User: The target is an EAL domain-containing protein from Betaproteobacteria, possibly just one domain of it, and the starting design is an 89-residue minibinder.

Target sequence: MNHDSLHFFGQRVLVPATGEVLYTELLARSAQVPDIARFVREAEAMGAIAAVDVHCLKLALRLLRSDANIRVGVNMSPHTPMLEPETLRVVIGAFEPYPDRLFVEIGGAALAGAEDRLLDCVNAFRYVKARIVLDGFLDGSNTLGRAQRLRPEYLKVSYVEQRSREYLEQGIKFAGRASAELIAVGVETPATAGWLTQLGVTLQQGWLHHRPELIAG

Starting binder: MKLKKYSEIITDMFKAFAKMFRMIAKYKPKNSGSLSEVKKEFKEFNKKFTKSLMKDDFDPEKFKKELKNIMKKFEKEIKKESKKKKKKK

Predicted complex (target, then binder):
């Protein structure tokens, strides 16, 4: 247990019935950062999240270069395109050799009137054939409206063990309206996995399917 | 490229933010002036540090020192505000 750095874990998004992996999400972990979500909110509030996001993108780039078969997901704050547009554009361009292997999970932070900058960024990622995921769909600012504007390939619904059936059925309905596939996150029990599959939610992530593993990097 | 050194700076940023928000909760400064000044300094720090991620010639000790200096300024200002509140009573 060192003072020195974040470590990165991978957690697979997959189809439980076949074990087919859609991508591996990069998760930052540290004993010194026990609440990563709180850190992200704090960095967003201080206007400092862009350094974190750019760093994670560069780590993803290194992974894609070193492993020809991996498909990697990174988290990105919707604030980062506003904070460091030119640096981000350069980093996005570096993914051109790796079509269909980068997934970008857009966080649900609010943007006071800056949705056009986010859309431009999403379009830049699409130009290099990255896929877009809205994380925390229906939580915070990742609403149906944002989904219809950005047209992500995937929508993540989190804490599925703790959501009502009505909430999940709404998520499925809205994913259809956005022409996106739903990913159920936080799947912890076989009963929930089975129920989600019966409803047509075949992409799942959670401790039941794969516990985060350290990624050599 | 020395991604491990970048991760160390990011960890130091987390520690700084956590301490800063704890102090804000403890001292409850009356206005946002001190936070606004610190926020501006962190934005400039973030801009410099983010650009350095695109180059492999950055000096990590320089960024660690700058971060410490930002925090020293903040701690000084928030304690100053606390002493002002004490004198009013």
């Amino acid at each position: 247990m060192n003072h020195d750095s974040l470590h990165f874990f991978g957690q697979r998004v997959l189809v439980p019935a076949t074990g087919e992996v859609l991508y591996t999400e990069l998760l930052a972990r540290s004993a010194q950062v026990p609440d990563i979500a709180r850190f992200v909110r704090e960095a967003e509030a201080m206007g400092a999240i862009a350094a974190v996001d750019v760093h994670c993108l560069k780590l993803a780039l290194r992974l894609l270069r070193s492993d020809a078969n991996i498909r990697v997901g990174v988290n990105m704050s919707p604030h980062t395109p506003m904070l460091e547009p030119e640096t981000l554009r350069v980093v996005i361009g570096a993914f051109e050799p790796y079509p269909d292997r980068l997934f970008v999970e857009i966080g649900g932070a609010a943007l006071a009137g800056a949705e056009d900058r986010l859309l431009d960024c999403v379009n830049a990622f699409r130009y290099v054939k990255a896929r877009i995921v809205l994380d925390g769909f229906l939580d915070g600012s990742n609403t149906l409206g944002r989904a219809q504007r950005l047209r992500p390939e995937y929508l993540k619904v989190s804490y599925v063990e703790q959501r009502s059936r009505e909430y999940l059925e709404q998520g499925i309905k809205f994913a259809g309206r956005a022409s996106a596939e739903l990913i159920a996150v936080g799947v912890e029990t076989p009963a929930t996995a089975g129920w989600l599959t019966q409803l047509g939610v075949t992409l799942q992530q959670g401790w039941l399917h794969h516990r985060p593993e350290l990624i050599a990097g | 490229m020395k991604l491990k050194k970048y991760s160390e700076i990011i960890t130091d940023m987390f520690k700084a933010f956590a301490k800063m928000f704890r102090m804000i909760a403890k001292y409850k400064p009356k206005n946002s002036g001190s936070l606004s000044e610190v926020k501006k300094e962190f934005k400039e720090f973030n801009k410099k540090f983010t650009k350095s991620l695109m180059k492999d010639d950055f000096d990590p000790e320089k960024f660690k020192k700058e971060l410490k200096n930002i925090m020293k300024k903040f701690e000084k200002e928030i304690k100053k505000e606390s002493k002002k509140k004490k004198k009013k009573k």

What is the site like?

Advisor: It is mostly helical. The target offers a nonpolar patch including Phe39, Met46, Ala48 and Ala51, along with His55, the basic Lys58 and Arg62, and loop residues such as Leu6 and Val33. The binder lies against it with two helices. All structures and outcomes here are computed predictions that no measurement has verified.

User: With the starting design as the baseline, which way does binding move for the binder mutation phenylalanine 14 to leucine?

Advisor: Downward: predicted binding deteriorates. Phe14, in the first helix, rests against the target's Val33 and Phe39. Leucine keeps Phe39 and meets Leu6 and Val52 but loses Val33, and binder Lys39 loses its hydrogen bond to the target's Ala45 backbone. The smaller side chain may fill this space less well.

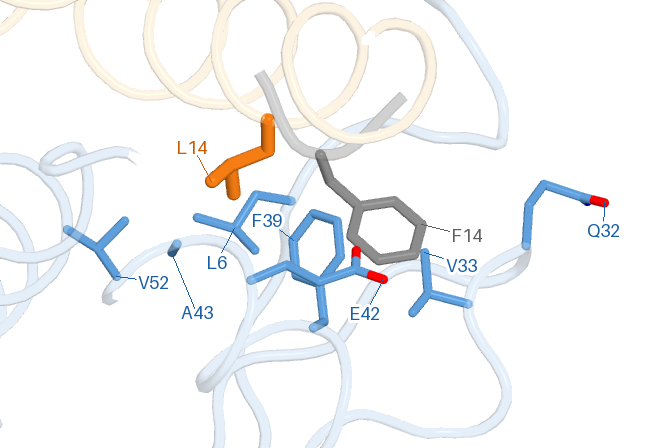
Phenylalanine 14 to leucine near target Leu6, Val33, Phe39 and Val52, with the old side chain gray, the new one orange and target residues blue. Only one of the repeated predictions is pictured each time, with dashes for its possible hydrogen bonds; the description keeps to bonds found in a majority of the models.

User: Would lysine 4 to glutamate be preferred over the baseline?

Advisor: Yes, it is predicted to bind better, and it becomes the baseline. Lys4, early in the first helix, has no lasting contact with the target. Glutamate forms a salt bridge with the target's Arg62, so the gain plausibly comes from offering an opposite charge. Binder Phe14 also reaches the target's Ile36.

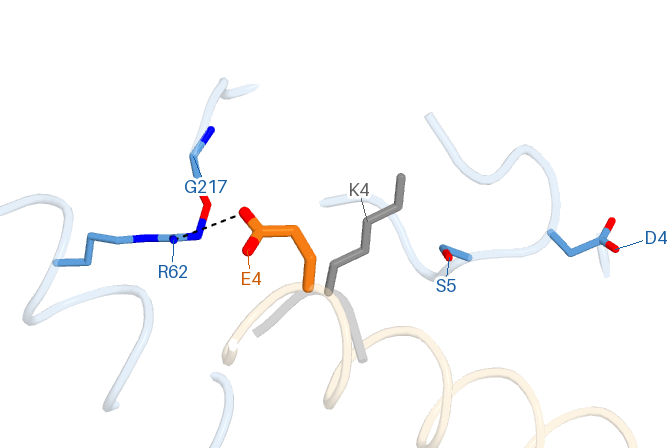
Lysine 4 to glutamate, with target Asp4, Ser5 and Arg62.

User: What happens if I introduce lysine 15 to isoleucine together with phenylalanine 42 to leucine?

Advisor: Predicted binding decreases, so neither is kept. Position 15 in the first helix still touches the target's Gln32, and position 42 in the second still touches its Met46. These retained contacts don't explain the drop, and this mutant cannot separate the two mutations.

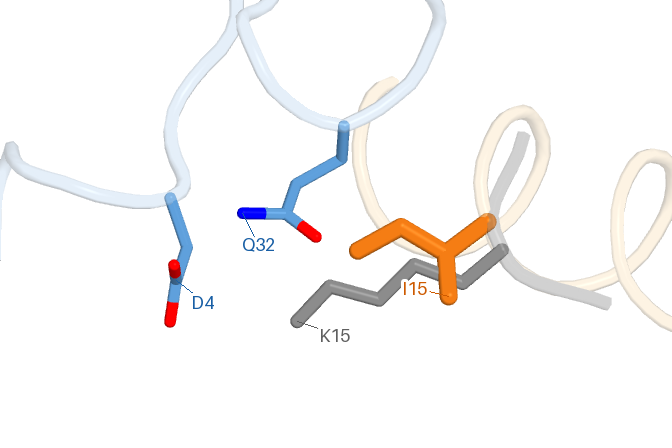
Lysine 15 to isoleucine, with target Asp4 and Gln32.

User: Is the serine 7 to histidine mutant a better binder than the baseline?

Advisor: No, it is predicted to be far poorer. Ser7, in the first helix, hydrogen-bonds to the target's His55. Histidine keeps that bond and also leans on the target's Phe8, but binder Ile10, Phe14 and Met20 lose touch with target Val52, Ile36 and Met46, respectively. The bulkier ring may shift the helix out of place.

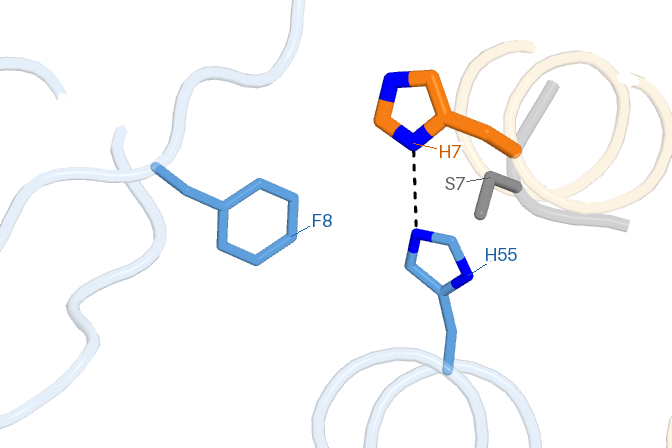
Serine 7 to histidine near target Phe8 and His55, with the old binder laid onto the new pose.

User: With Glu4 now in place, how does phenylalanine 14 to leucine change affinity?

Advisor: It probably lowers it, and the baseline stands. Here the ring spans the target's Leu6, Ser30, Val33, Ile36 and Phe39, while leucine reaches only Leu6 and Phe39. Binder Met20 also leaves the target's Met46, and the hydrogen bond from binder Lys39 disappears again.

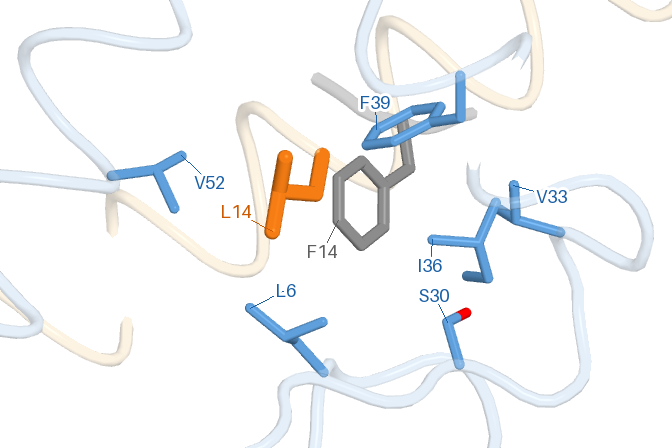
Phenylalanine 14 to leucine, with target Leu6, Ser30, Val33, Ile36, Phe39 and Val52.

User: Would phenylalanine 21 to arginine make the binder better?

Advisor: Probably not; it looks worse in the prediction and is dropped. Phe21, further along the first helix, lies against the target's Glu42. Arginine makes a salt bridge there but also comes close to the like-charged target Arg38, and binder Phe17 loses the target's Phe39 and Ala43. The new bridge apparently cannot make up for losing the ring.

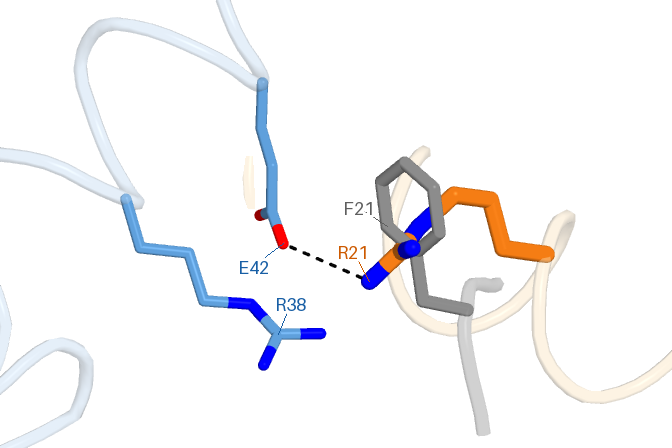
Phenylalanine 21 to arginine, with target Arg38 and Glu42.

User: Which direction does binding take with phenylalanine 17 to leucine?

Advisor: Upward: predicted binding improves, making this the baseline. Phe17, in the first helix, touches the target's Phe39, Ala43, Met46 and Ala48. Leucine keeps all but Ala48, which binder Phe42 picks up. A compact nonpolar side chain may fit more comfortably, though some contacts elsewhere are lost, so the explanation is uncertain.

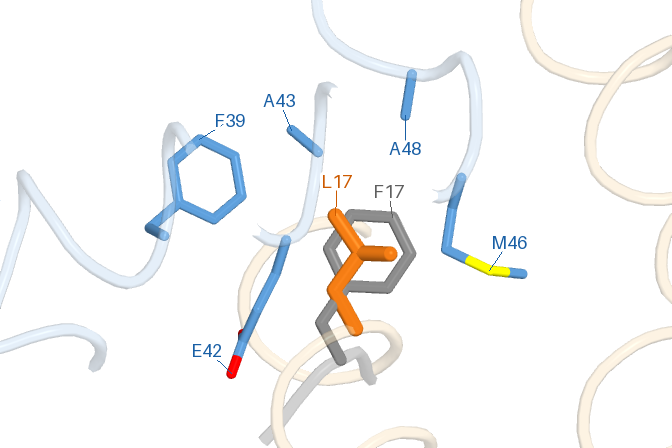
Phenylalanine 17 to leucine, with target Phe39, Ala43, Met46 and Ala48.

User: Would phenylalanine 21 to leucine be preferred over this baseline?

Advisor: No, the baseline is predicted to bind far better. The ring touches the target's Glu42 and Met46, whereas leucine keeps only Glu42. Binder Phe14 also trades the target's Ser30 for Val52, and binder Met54 loses the target's Val91. As arginine also fares worse, the broad aromatic face itself seems useful.

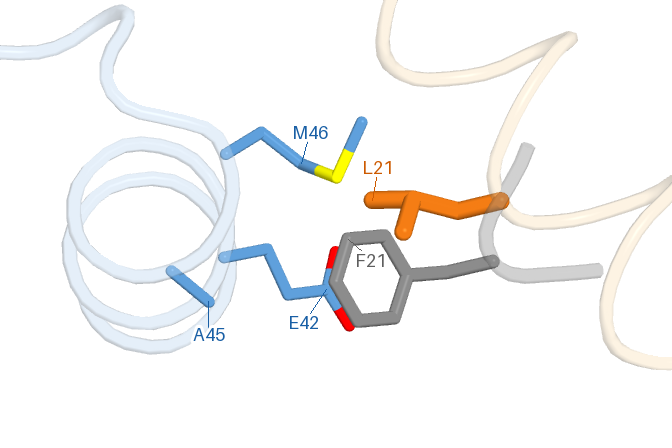
Phenylalanine 21 to leucine, with target Glu42, Ala45 and Met46.

User: What happens to binding with tyrosine 6 to aspartate plus isoleucine 24 to glutamate?

Advisor: Predicted binding increases, and both mutations join the baseline. In the first helix, Tyr6 only grazes the target's His55, while aspartate forms a salt bridge with its Lys58. Position 24 stays free of lasting target contact. Binder Leu3 and Met13 gain target Leu59 and Ala48, though Ser7 loses its hydrogen bond. The salt bridge is a plausible contributor, but neither mutation is tested alone.

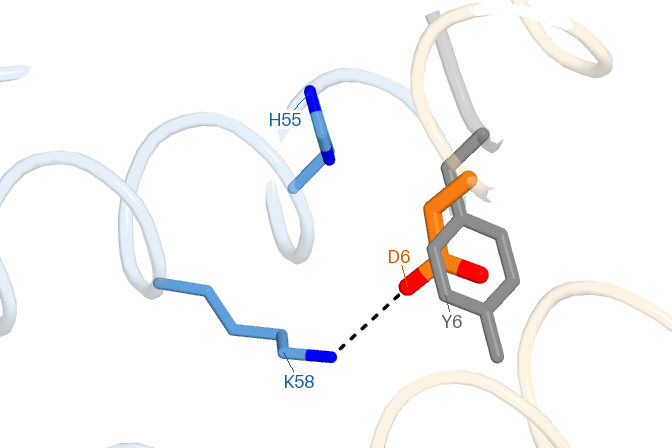
Tyrosine 6 to aspartate, with target His55 and Lys58.

User: Is the lysine 15 to glutamine mutant the better binder?

Advisor: No, the two are predicted to be on par, so Lys15 stays. Glutamine keeps the contact with the target's Gln32 and adds a hydrogen bond to its Asp4 backbone, while binder Leu3 loses the target's His55 and Leu59. Gains and losses may cancel.

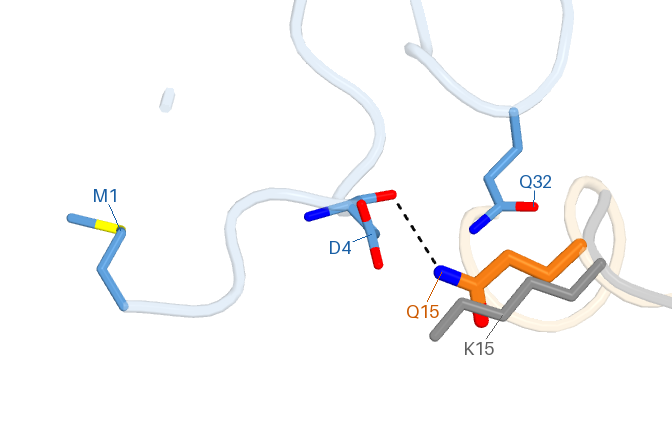
Lysine 15 to glutamine, with target Met1, Asp4 and Gln32.

User: How does lysine 30 to tyrosine change affinity?

Advisor: It probably lowers it sharply, and the mutation is not kept. Lys30 sits in a binder loop without lasting target contact. The mutant's placement on the target is too uncertain to interpret, so contacts cannot explain this result.

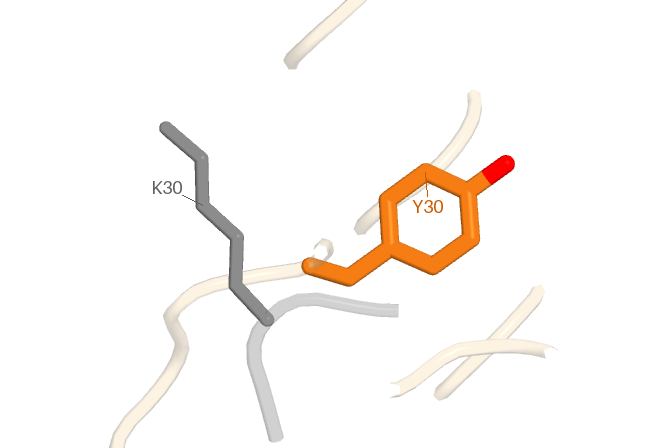
Lysine 30 to tyrosine, with no target residue close enough to be drawn.

User: Would phenylalanine 21 to leucine help now that Asp6 and Glu24 are present?

Advisor: Probably not; predicted binding looks worse, and Phe21 stays. Both side chains touch just the target's Glu42, so losing Met46 cannot be the whole explanation for leucine's poor showing. Binder Leu17 gains Glu42, and binder Phe14 again loses the target's Ser30, hinting that the ring helps position the helix.

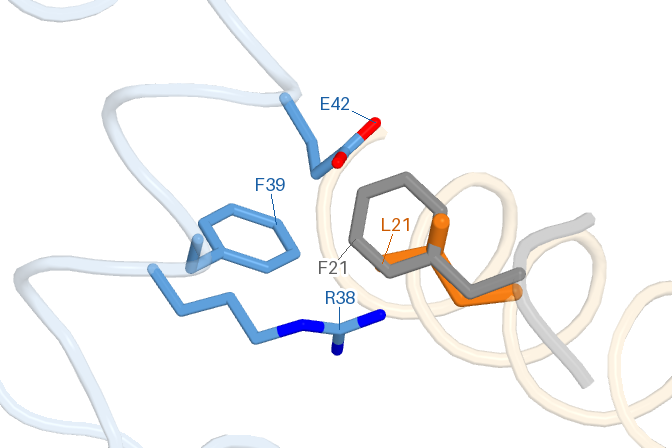
Phenylalanine 21 to leucine, with target Arg38, Phe39 and Glu42.

User: On this baseline, which way does phenylalanine 14 to leucine move binding?

Advisor: In neither direction: predicted binding is about the same, and Phe14 is retained. The ring touches the target's Leu6, Ser30, Val33, Phe39 and Val52. Leucine keeps only Phe39, while binder Leu17 gains the target's Glu42. The contacts don't explain this tolerance, but the ring's advantage seems to depend on the rest of the binder.

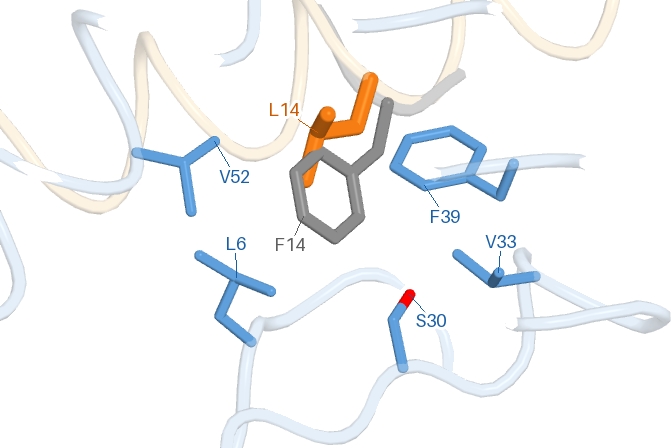
Phenylalanine 14 to leucine, with target Leu6, Ser30, Val33, Phe39 and Val52.

User: Would isoleucine 10 to valine be preferred?

Advisor: No, the baseline is predicted to bind far better. Ile10, in the first helix, spans the target's Leu6 and His55. Valine, one carbon smaller, loses Leu6, and binder Leu3 comes away from the target's His55 and Leu59. Isoleucine's reach may help seat this end of the helix.

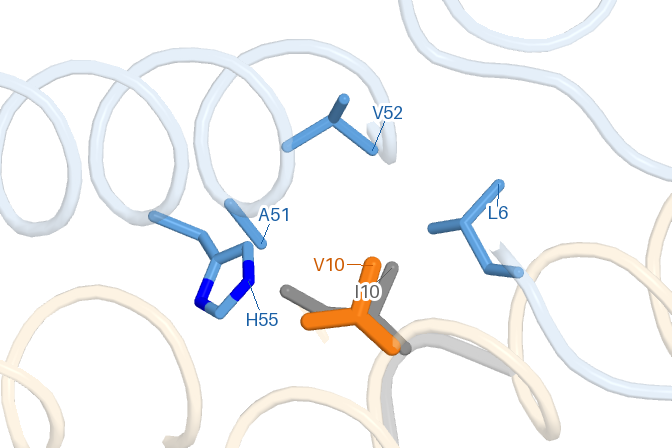
Isoleucine 10 to valine, with target Leu6, Ala51, Val52 and His55.

User: What happens if I introduce serine 7 to proline?

Advisor: Predicted binding decreases greatly, so serine stays. Ser7 now only brushes the target's Leu6 and His55, and proline brushes just His55. Binder Asp6 gains a hydrogen bond to His55, but binder Leu3 leaves the target's His55 and Lys58 for Leu63. Proline lacks the backbone NH used in helical hydrogen bonds, so it may, like histidine, disturb how this helix sits.

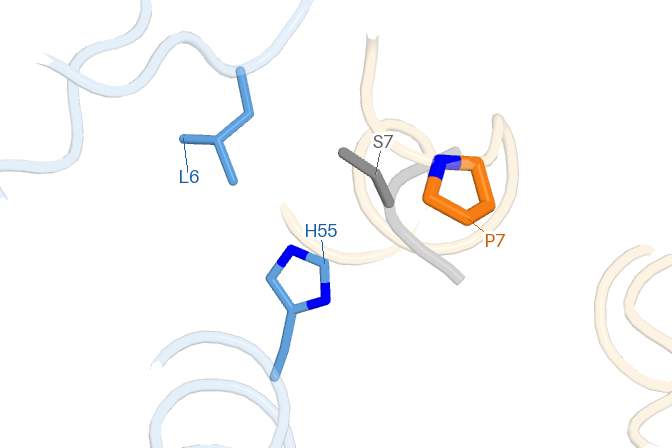
Serine 7 to proline, with target Leu6 and His55.

User: Which design is best overall?

Advisor: The one combining lysine 4 to glutamate, tyrosine 6 to aspartate, phenylalanine 17 to leucine and isoleucine 24 to glutamate. It is predicted to bind far better than the start, with a confidently modelled interface.

Final binder: MKLEKDSEIITDMFKALAKMFRMEAKYKPKNSGSLSEVKKEFKEFNKKFTKSLMKDDFDPEKFKKELKNIMKKFEKEIKKESKKKKKKK

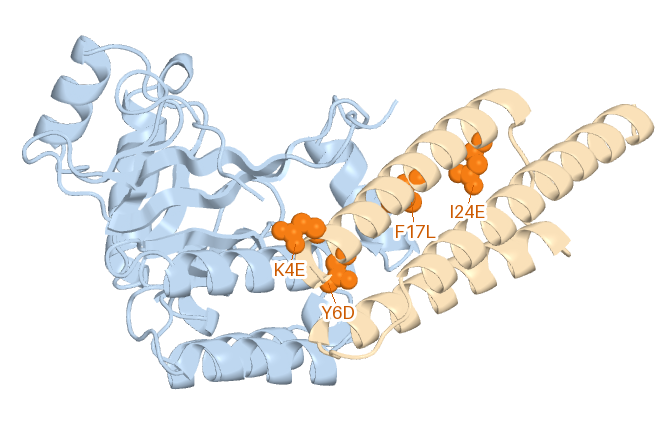
The whole final complex, with the target pale blue, the binder pale orange and the side chains that differ from the start as orange spheres.

User: What does this target want from a binder?

Advisor: The predictions favor acidic residues facing its basic edge: binder Glu4 against target Arg62, and probably Asp6 against Lys58, though Asp6 is only seen alongside Glu24.

Along the first helix, they favor nonpolar side chains of particular sizes: isoleucine at 10 against target Leu6 and His55, leucine at 17 against Phe39, Ala43 and Met46, and phenylalanine at 21 against Glu42. Phenylalanine is the safer choice at 14, near Val33 and Phe39, although leucine matches it in the final design. Position 7 does best with small serine, while 15 accepts lysine or glutamine.

In the second helix, binder Phe42 meets target Met46, Thr50 hydrogen-bonds to the Ala51 backbone, and Phe49, Leu53 and Met54 cover the stretch from Ala51 and Val54 to Val90 and Val91. None is varied alone, so their preferences remain open.

The predictions argue against histidine or proline at 7, valine at 10, leucine or arginine at 21, tyrosine at 30, and the pairing of isoleucine at 15 with leucine at 42. An added hydrogen bond or salt bridge seems to offer little when nearby nonpolar packing is lost with it.